The target is a DNA-binding MarR family transcriptional regulator from Leucobacter.

Target sequence: MTEPQTHQPTPEHGALALDLVRSAARFTRSSSRIPGVTYSSIAWRVLADLERDGASRITELAQTQRVTQPTMTTLVQRLEGEGWVVRAPDARDGRATLVSVTDAGVSALAAYREGAAALVTPVLTRLSDADRAVLARAAELMLHIADEV

Starting minibinder sequence: GPEEDRARYNAAAMDFNEKAADLMARINRARREGGEENERLIRRLTKEQGAVEADFWRKEDEFWDKVDERLRQ

Backbone model:
Amino acid sequence: MTEPQTHQPTPEHGALALDLVRSAARFTRSSSRIPGVTYSSIAWRVLADLERDGASRITELAQTQRVTQPTMTTLVQRLEGEGWVVRAPDARDGRATLVSVTDAGVSALAAYREGAAALVTPVLTRLSDADRAVLARAAELMLHIADEV
Amino acid sequence: GPEEDRARYNAAAMDFNEKAADLMARINRARREGGEENERLIRRLTKEQGAVEADFWRKEDEFWDKVDERLRQ
């Protein structure tokens, strides 16, 4: 059984990567514009990060979302007021504050995702079967790529 | 520059969260109280909600358009 040749980037690979990054960002923004939603996408990304990564420090959340620490503190206070997150002292470092998502926060994120899917679904229905199959394959590959970066 | 643009976008997002929450609370209160005056109020607030959303989404697009332009060099 022969191994493939060493993988070297080409200009075409770089162009595809850029297209994917830009297309995915626009897709996510457009699909998240649910009428009547009370939070911007930053809030939902914070909940998603907490669900995936577990308890996180406010400083880490701020760095990931590229907002100032005071801005993240204000957002976390609002999410805590919704009952979607809780704050607690870090058991290993009592001076740090950890933020964790609650069951209500997980449910709110799921409802948001369902709302986003509902915006996209009519457009998907108008595509061909072949195009939907391409998108299903692309979604699978994009998750694999995201896990490795 | 890029830091100033992002700060402006982040401020717009926080302002949107505050306005959207206020409008939803007022709509929900009017629904609970009912009556013809509150139905008129709900229609007006729903229109304002759409305008607040459109304004924020326009600012969001302006910010990300600038980010995309920088990626093109």

All structures and binding effects here come from computation rather than measurement.

Problem: How do M14F, Q49I and D61E affect the binder's recognition of the target?

Solution: Predicted recognition suffers badly, so the start remains the parent sequence. On the binder's first helix, M14 rests against target T71; on its second, Q49 grazes target G36 and D61 forms a salt bridge with target R33. The mutant cannot be placed reliably, leaving the cause unclear.

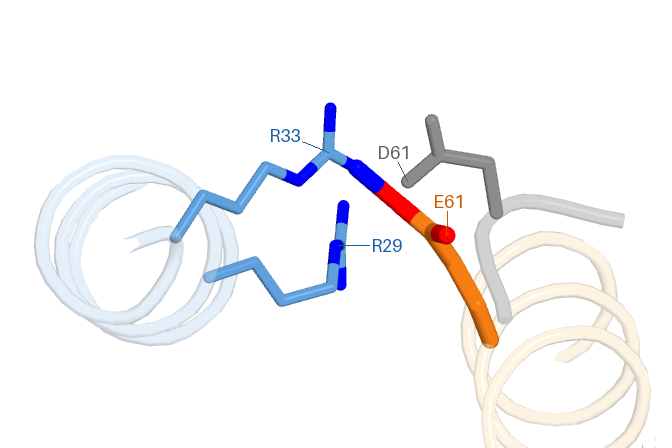
D61E beside target R29 and R33, with the old side chain gray, the new one orange and target residues blue. These views use one predicted model apiece and draw its polar contacts as dashes; the text follows the consensus of the predictions, so the two can differ.

Problem: Would W64Y with R72D be a gain or a loss for binding?

Solution: A large predicted gain, and both substitutions enter the parent sequence. On the second helix, Y64 lies against target R29 as tryptophan did. Binder R72 held a positive charge near target R22, whereas D72 makes a salt bridge with it. Relief of repulsion plausibly helps, though neither substitution is tested alone.

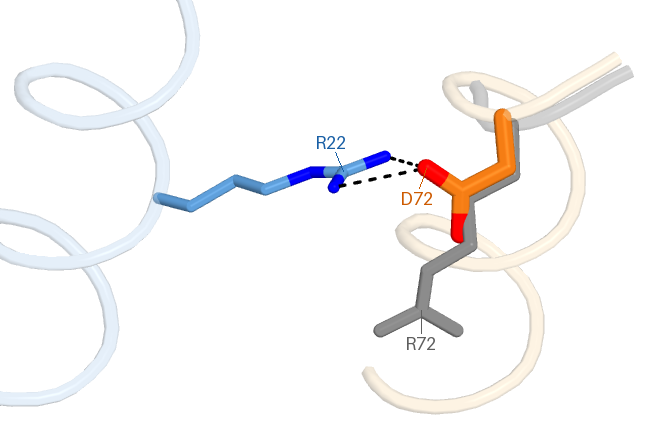
R72D beside target R22.

Problem: Say whether E18H with E60D raises binding.

Solution: It doesn't; it sharply lowers predicted binding, and both are dropped. In the parent sequence, E18 pairs with target R78, while E60 leans on target R29 and pairs with R33. Removing one acid and shortening the other may disrupt these salt bridges, but there is no dependable model of the complex to check.

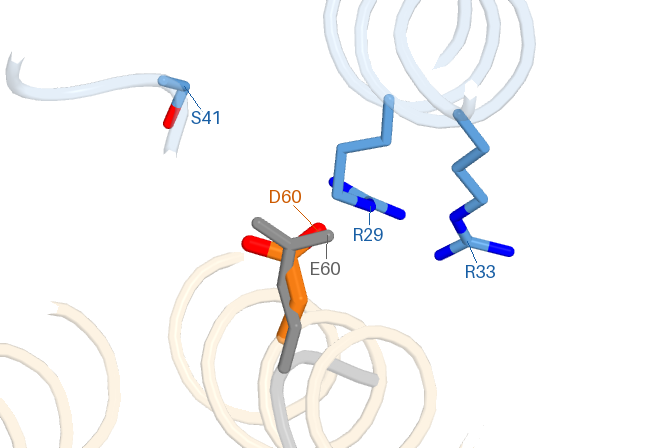
E60D with target R29, R33 and S41.

Problem: Can you help me understand what N17D, M24A and D72A do to recognition?

Solution: Predicted recognition improves, and all three are carried forward. On the first helix, D17 keeps asparagine's contact with target Y39 and hydrogen bond to the S40 backbone, adding one to the S40 side chain. The alanines give up packing on target G36 and T38 and the salt bridge to R22, while binder M14 trades target I42 for T74 and R78. No single substitution can take the credit.

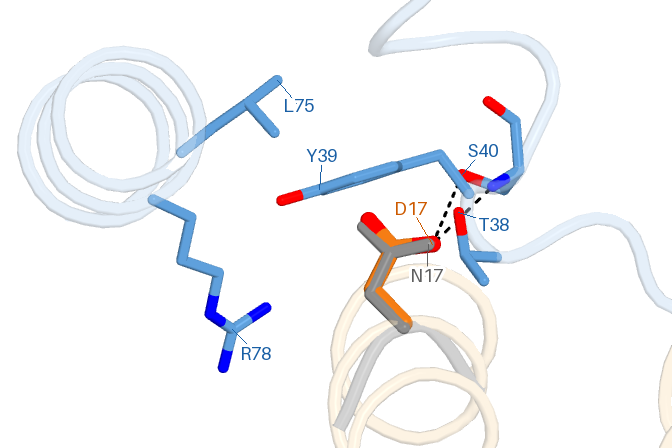
N17D among target Y39, S40 and R78.

Problem: Would D61A, D68L and L71R be a gain or a loss?

Solution: A heavy predicted loss, so the parent sequence stands. Along its second helix, D61 pairs with target R33, D68 has a backbone hydrogen bond with target R22, and L71 brushes target L18, V21 and R22. The mutant has no trustworthy placement, but losing two acids and adding an arginine probably suits this positive surface poorly.

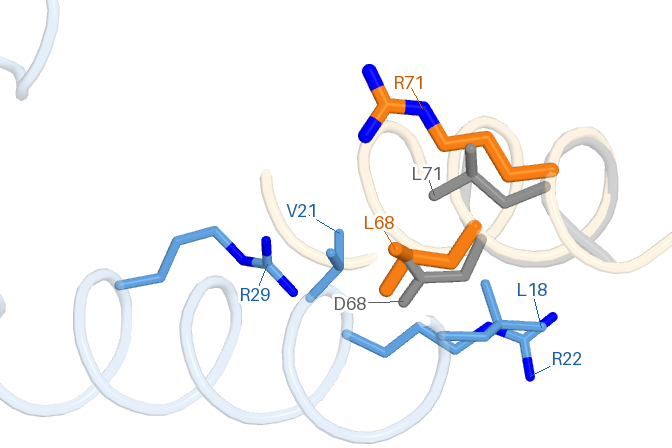
D68L and L71R laid onto the parent's pose, near target L18, V21, R22 and R29.

Problem: Say whether R6W, A21Y and A24H raise binding.

Solution: They don't; computed binding falls steeply, and none is kept. On the first helix, W6 retains contact with target R66 without arginine's like charge. Both alanines only skimmed target T38; Y21 now presses on it, while H24 skims it and G36. Binder M14 loses target T74, L75 and R78, suggesting that the added bulk shifts the helix.

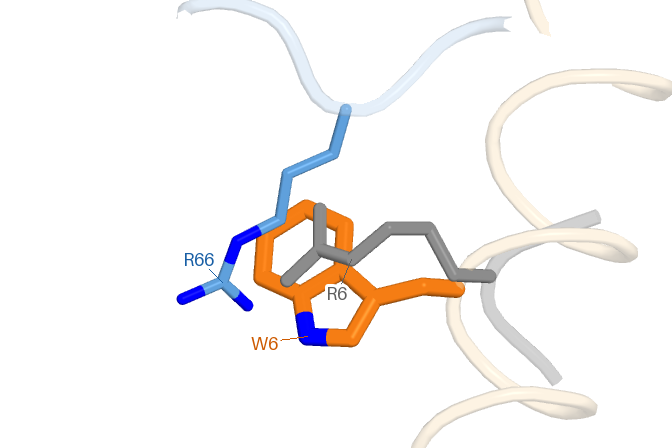
R6W beside target R66.

Problem: What effect does A21T have on recognition?

Solution: Predicted recognition improves, and T21 joins the parent sequence. Where alanine hardly reached target T38, threonine settles against both T38 and Y39. Its small, branched side chain appears to fill a gap between the first helix and this target loop.

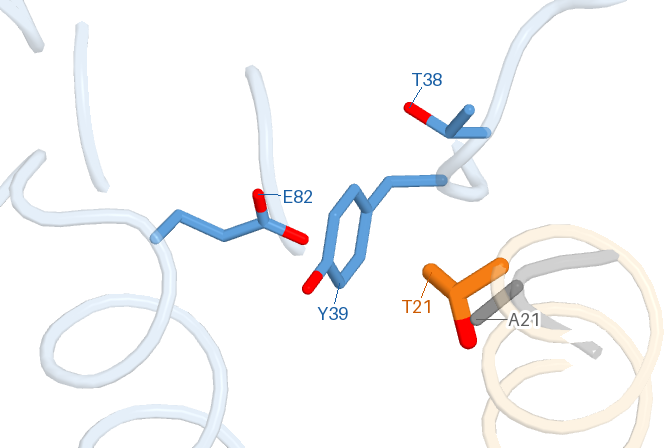
A21T with target T38, Y39 and E82.

Problem: Would M14L with A20L be a gain or a loss?

Solution: A large predicted loss, and both are discarded. Binder M14 spans target T71, T74 and L75, but the shorter, branched leucine reaches only T71 of these. L20 meets target T38 as alanine did, yet binder T21 loses that residue and F16 loses target V37. Reduced reach, crowding at the loop or both could be responsible.

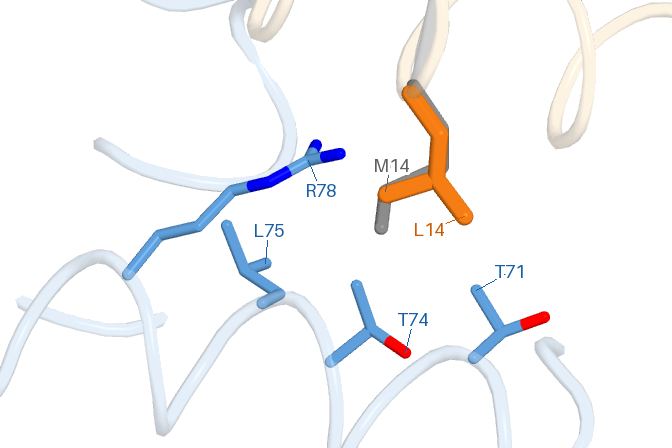
M14L facing target T71, T74, L75 and R78.

Problem: Say whether A72E raises binding.

Solution: It doesn't; predicted binding is flat, and A72 stays. Alanine scarcely meets target R22, whereas glutamate lies against it and forms a salt bridge. An ion pair at the helix end may gain little over contact with water. This suggests that any benefit from R72D came mainly from removing arginine.

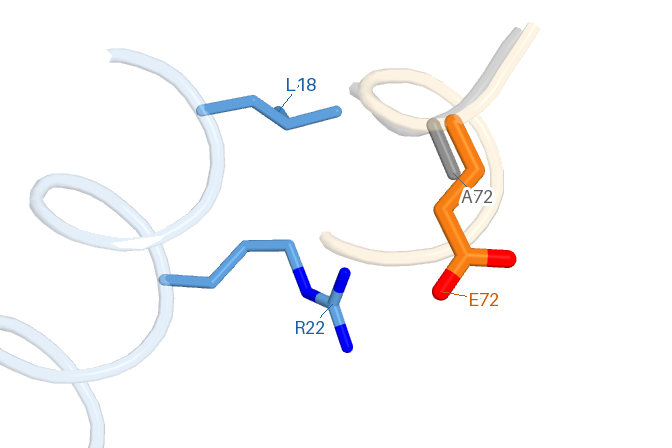
A72E near target L18 and R22.

Problem: I wonder how F16V, A20E and E53R affect recognition.

Solution: Modelled recognition suffers greatly, leaving the parent sequence unchanged. The ring of binder F16 covers target V37, Y39 and S40, while valine finds no lasting contact. E20 still meets target T38, but R53 trades a hydrogen bond to the target G36 backbone for glancing contacts. Binder T21 also leaves the loop, and M14 loses target T74. The missing ring is a plausible cause, though not an isolated one.

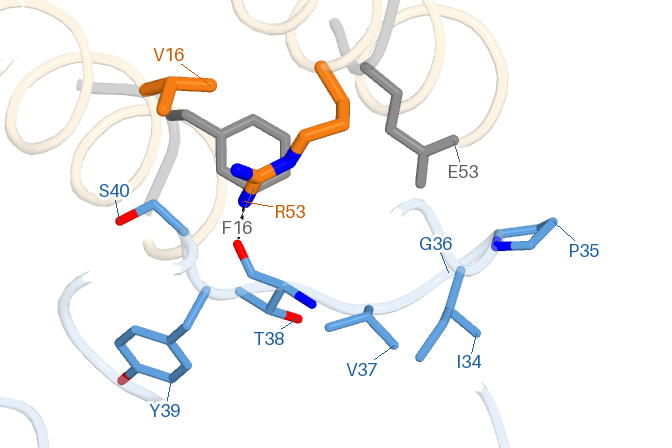
E53R and F16V along target residues I34 to S40.

Problem: Would E18S be a gain or a loss?

Solution: Neither one, by prediction, so E18 remains. In the current parent sequence, this first-helix glutamate only brushes target R78, and serine does likewise. The acid seems to contribute little here.

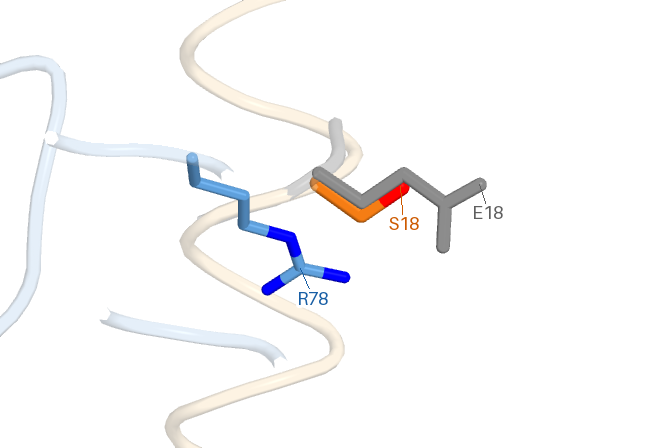
E18S beside target R78.

Problem: Say whether A20F with L71V raises binding.

Solution: It doesn't; expected binding is far lower, and neither is retained. Binder A20 sits against target T38, and L71 against target L18. Phenylalanine might crowd the loop and valine might fall short, but without a reliable bound structure both ideas are conjecture.

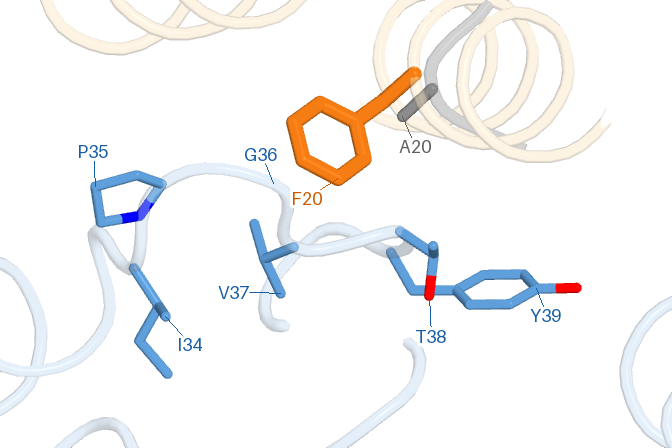
A20F laid onto the parent's pose, beside target residues I34 to Y39.

Problem: How do D17L, D61H and A72G change recognition?

Solution: Predicted recognition suffers severely, and the parent sequence holds. Leucine cannot make the side-chain hydrogen bonds that D17 offers target S40, and histidine lacks the negative charge D61 presents to target R33. A72 only grazes target R22, though glycine may loosen the helix end. The mutant yields no convincing complex to distinguish these possibilities.

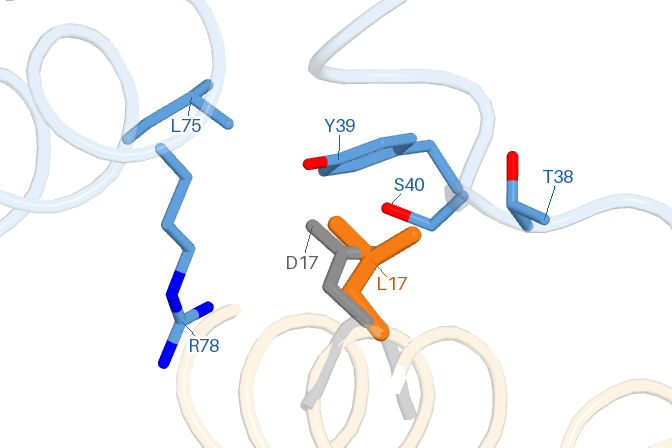
D17L laid onto the parent's pose, near target Y39, S40 and R78.

Problem: Would Q49Y be a gain or a loss?

Solution: A large predicted loss, so Q49 stays. Tyrosine keeps glutamine's contact with target G36 and adds hydrogen bonds to the backbone of G36 and V37, while binder F16 loses target V37. The contacts do not readily explain so large a drop.

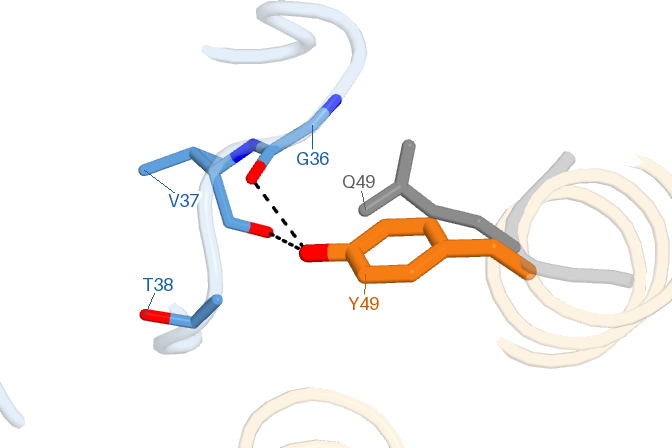
Q49Y with target G36, V37 and T38.

Problem: Say whether A24Q with E53R raises binding.

Solution: It doesn't; computed binding is about level, and neither is adopted. Q24 meets target T38 more fully than alanine. R53 preserves glutamate's hydrogen bond to the target G36 backbone, adds one to V37 and rests on both, while first-helix contacts rearrange. Arginine is thus tolerated here, hinting that F16V or A20E drove the earlier loss involving E53R.

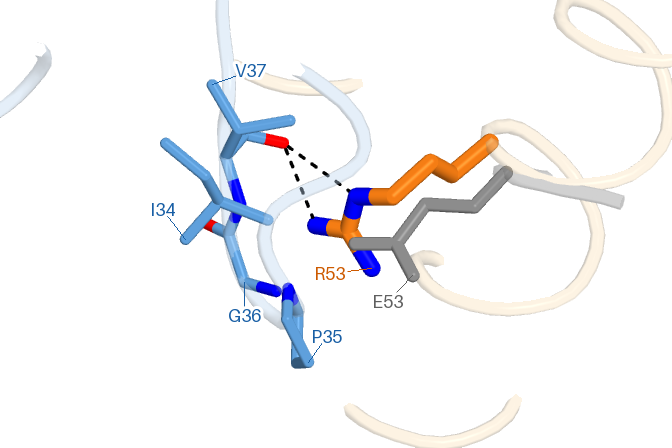
E53R beside target I34, P35, G36 and V37.

Problem: What do N10M and D17M do to recognition?

Solution: Predicted recognition is much poorer, and both are set aside. Binder N10 and D17 hydrogen-bond to the target backbone at R66 and S40, respectively. The methionines lose those bonds while gaining nonpolar contact with target I42 and L75, and binder F16 slips off target V37 and Y39. Extra grease apparently cannot replace the polar anchoring.

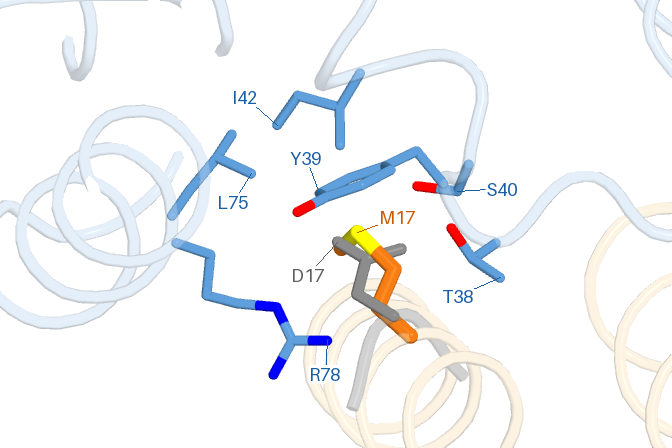
D17M among target Y39, S40, L75 and R78.

Problem: Would N10I be a gain or a loss?

Solution: Neither one in the prediction, and N10 is kept. Isoleucine maintains contact with target V67 but loses the bond to the R66 backbone. Binder R6 may compensate by bonding to the target backbone at Q65 and R66. This tolerance points toward D17M as the costlier substitution in the previous mutant.

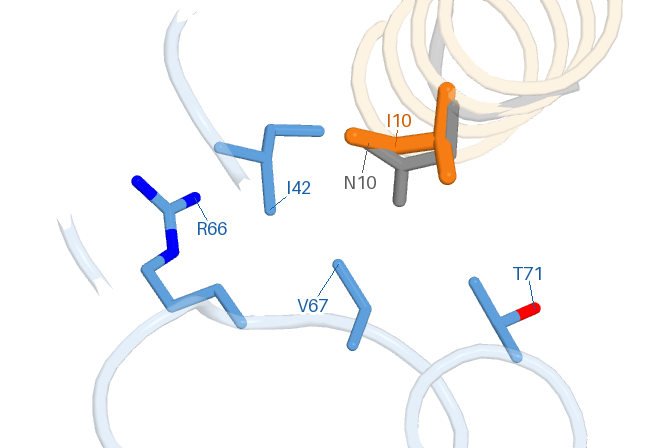
N10I near target I42, R66, V67 and T71.

Problem: Say whether D17N with A72E raises binding.

Solution: It doesn't; predicted binding is essentially unchanged, and the parent sequence stays. N17 makes the same contacts with target Y39 and S40 as aspartate, and E72 again turns a slight touch on target R22 into a salt bridge. Since A72E alone is neutral, binder position 17 seems to need hydrogen bonding more than charge.

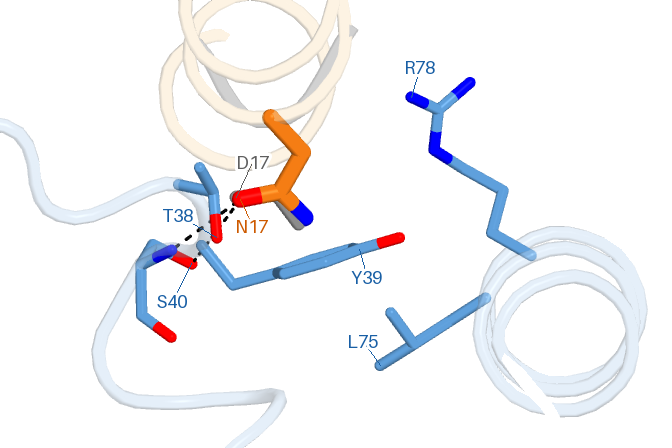
D17N among target Y39, S40 and R78.

The best design overall carries N17D, A21T, M24A, W64Y and R72A. It is predicted to bind far better than the start, with a confidently modelled interface.

Final sequence: GPEEDRARYNAAAMDFDEKATDLAARINRARREGGEENERLIRRLTKEQGAVEADFWRKEDEFYDKVDERLAQ

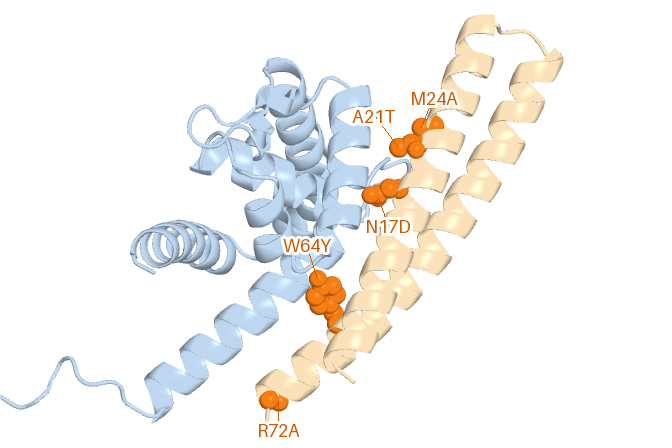
The final complex, with the target pale blue, the binder pale orange and side chains that differ from the start as orange spheres.

The predictions favor a close fit to the target loop from G36 to S40: an aromatic ring at binder position 16, a short hydrogen-bonding aspartate or asparagine at 17, alanine at 20 and threonine at 21. Nearby, a flexible methionine at binder position 14 reaches target T71, T74 and L75. Of these preferences, only threonine's is isolated by a single substitution.

On the second helix, the predictions favor acidic E60 and D61 facing target R33, an aromatic residue at 64 against target R29, and leucine at 71 against target L18, again judging from combined substitutions. Binder positions 10, 18, 24 and 53 allow some variation, and alanine and glutamate serve about equally at 72. The models argue against positive charge near target R22, larger residues at binder position 20, nonpolar ones at 17 and tyrosine at 49.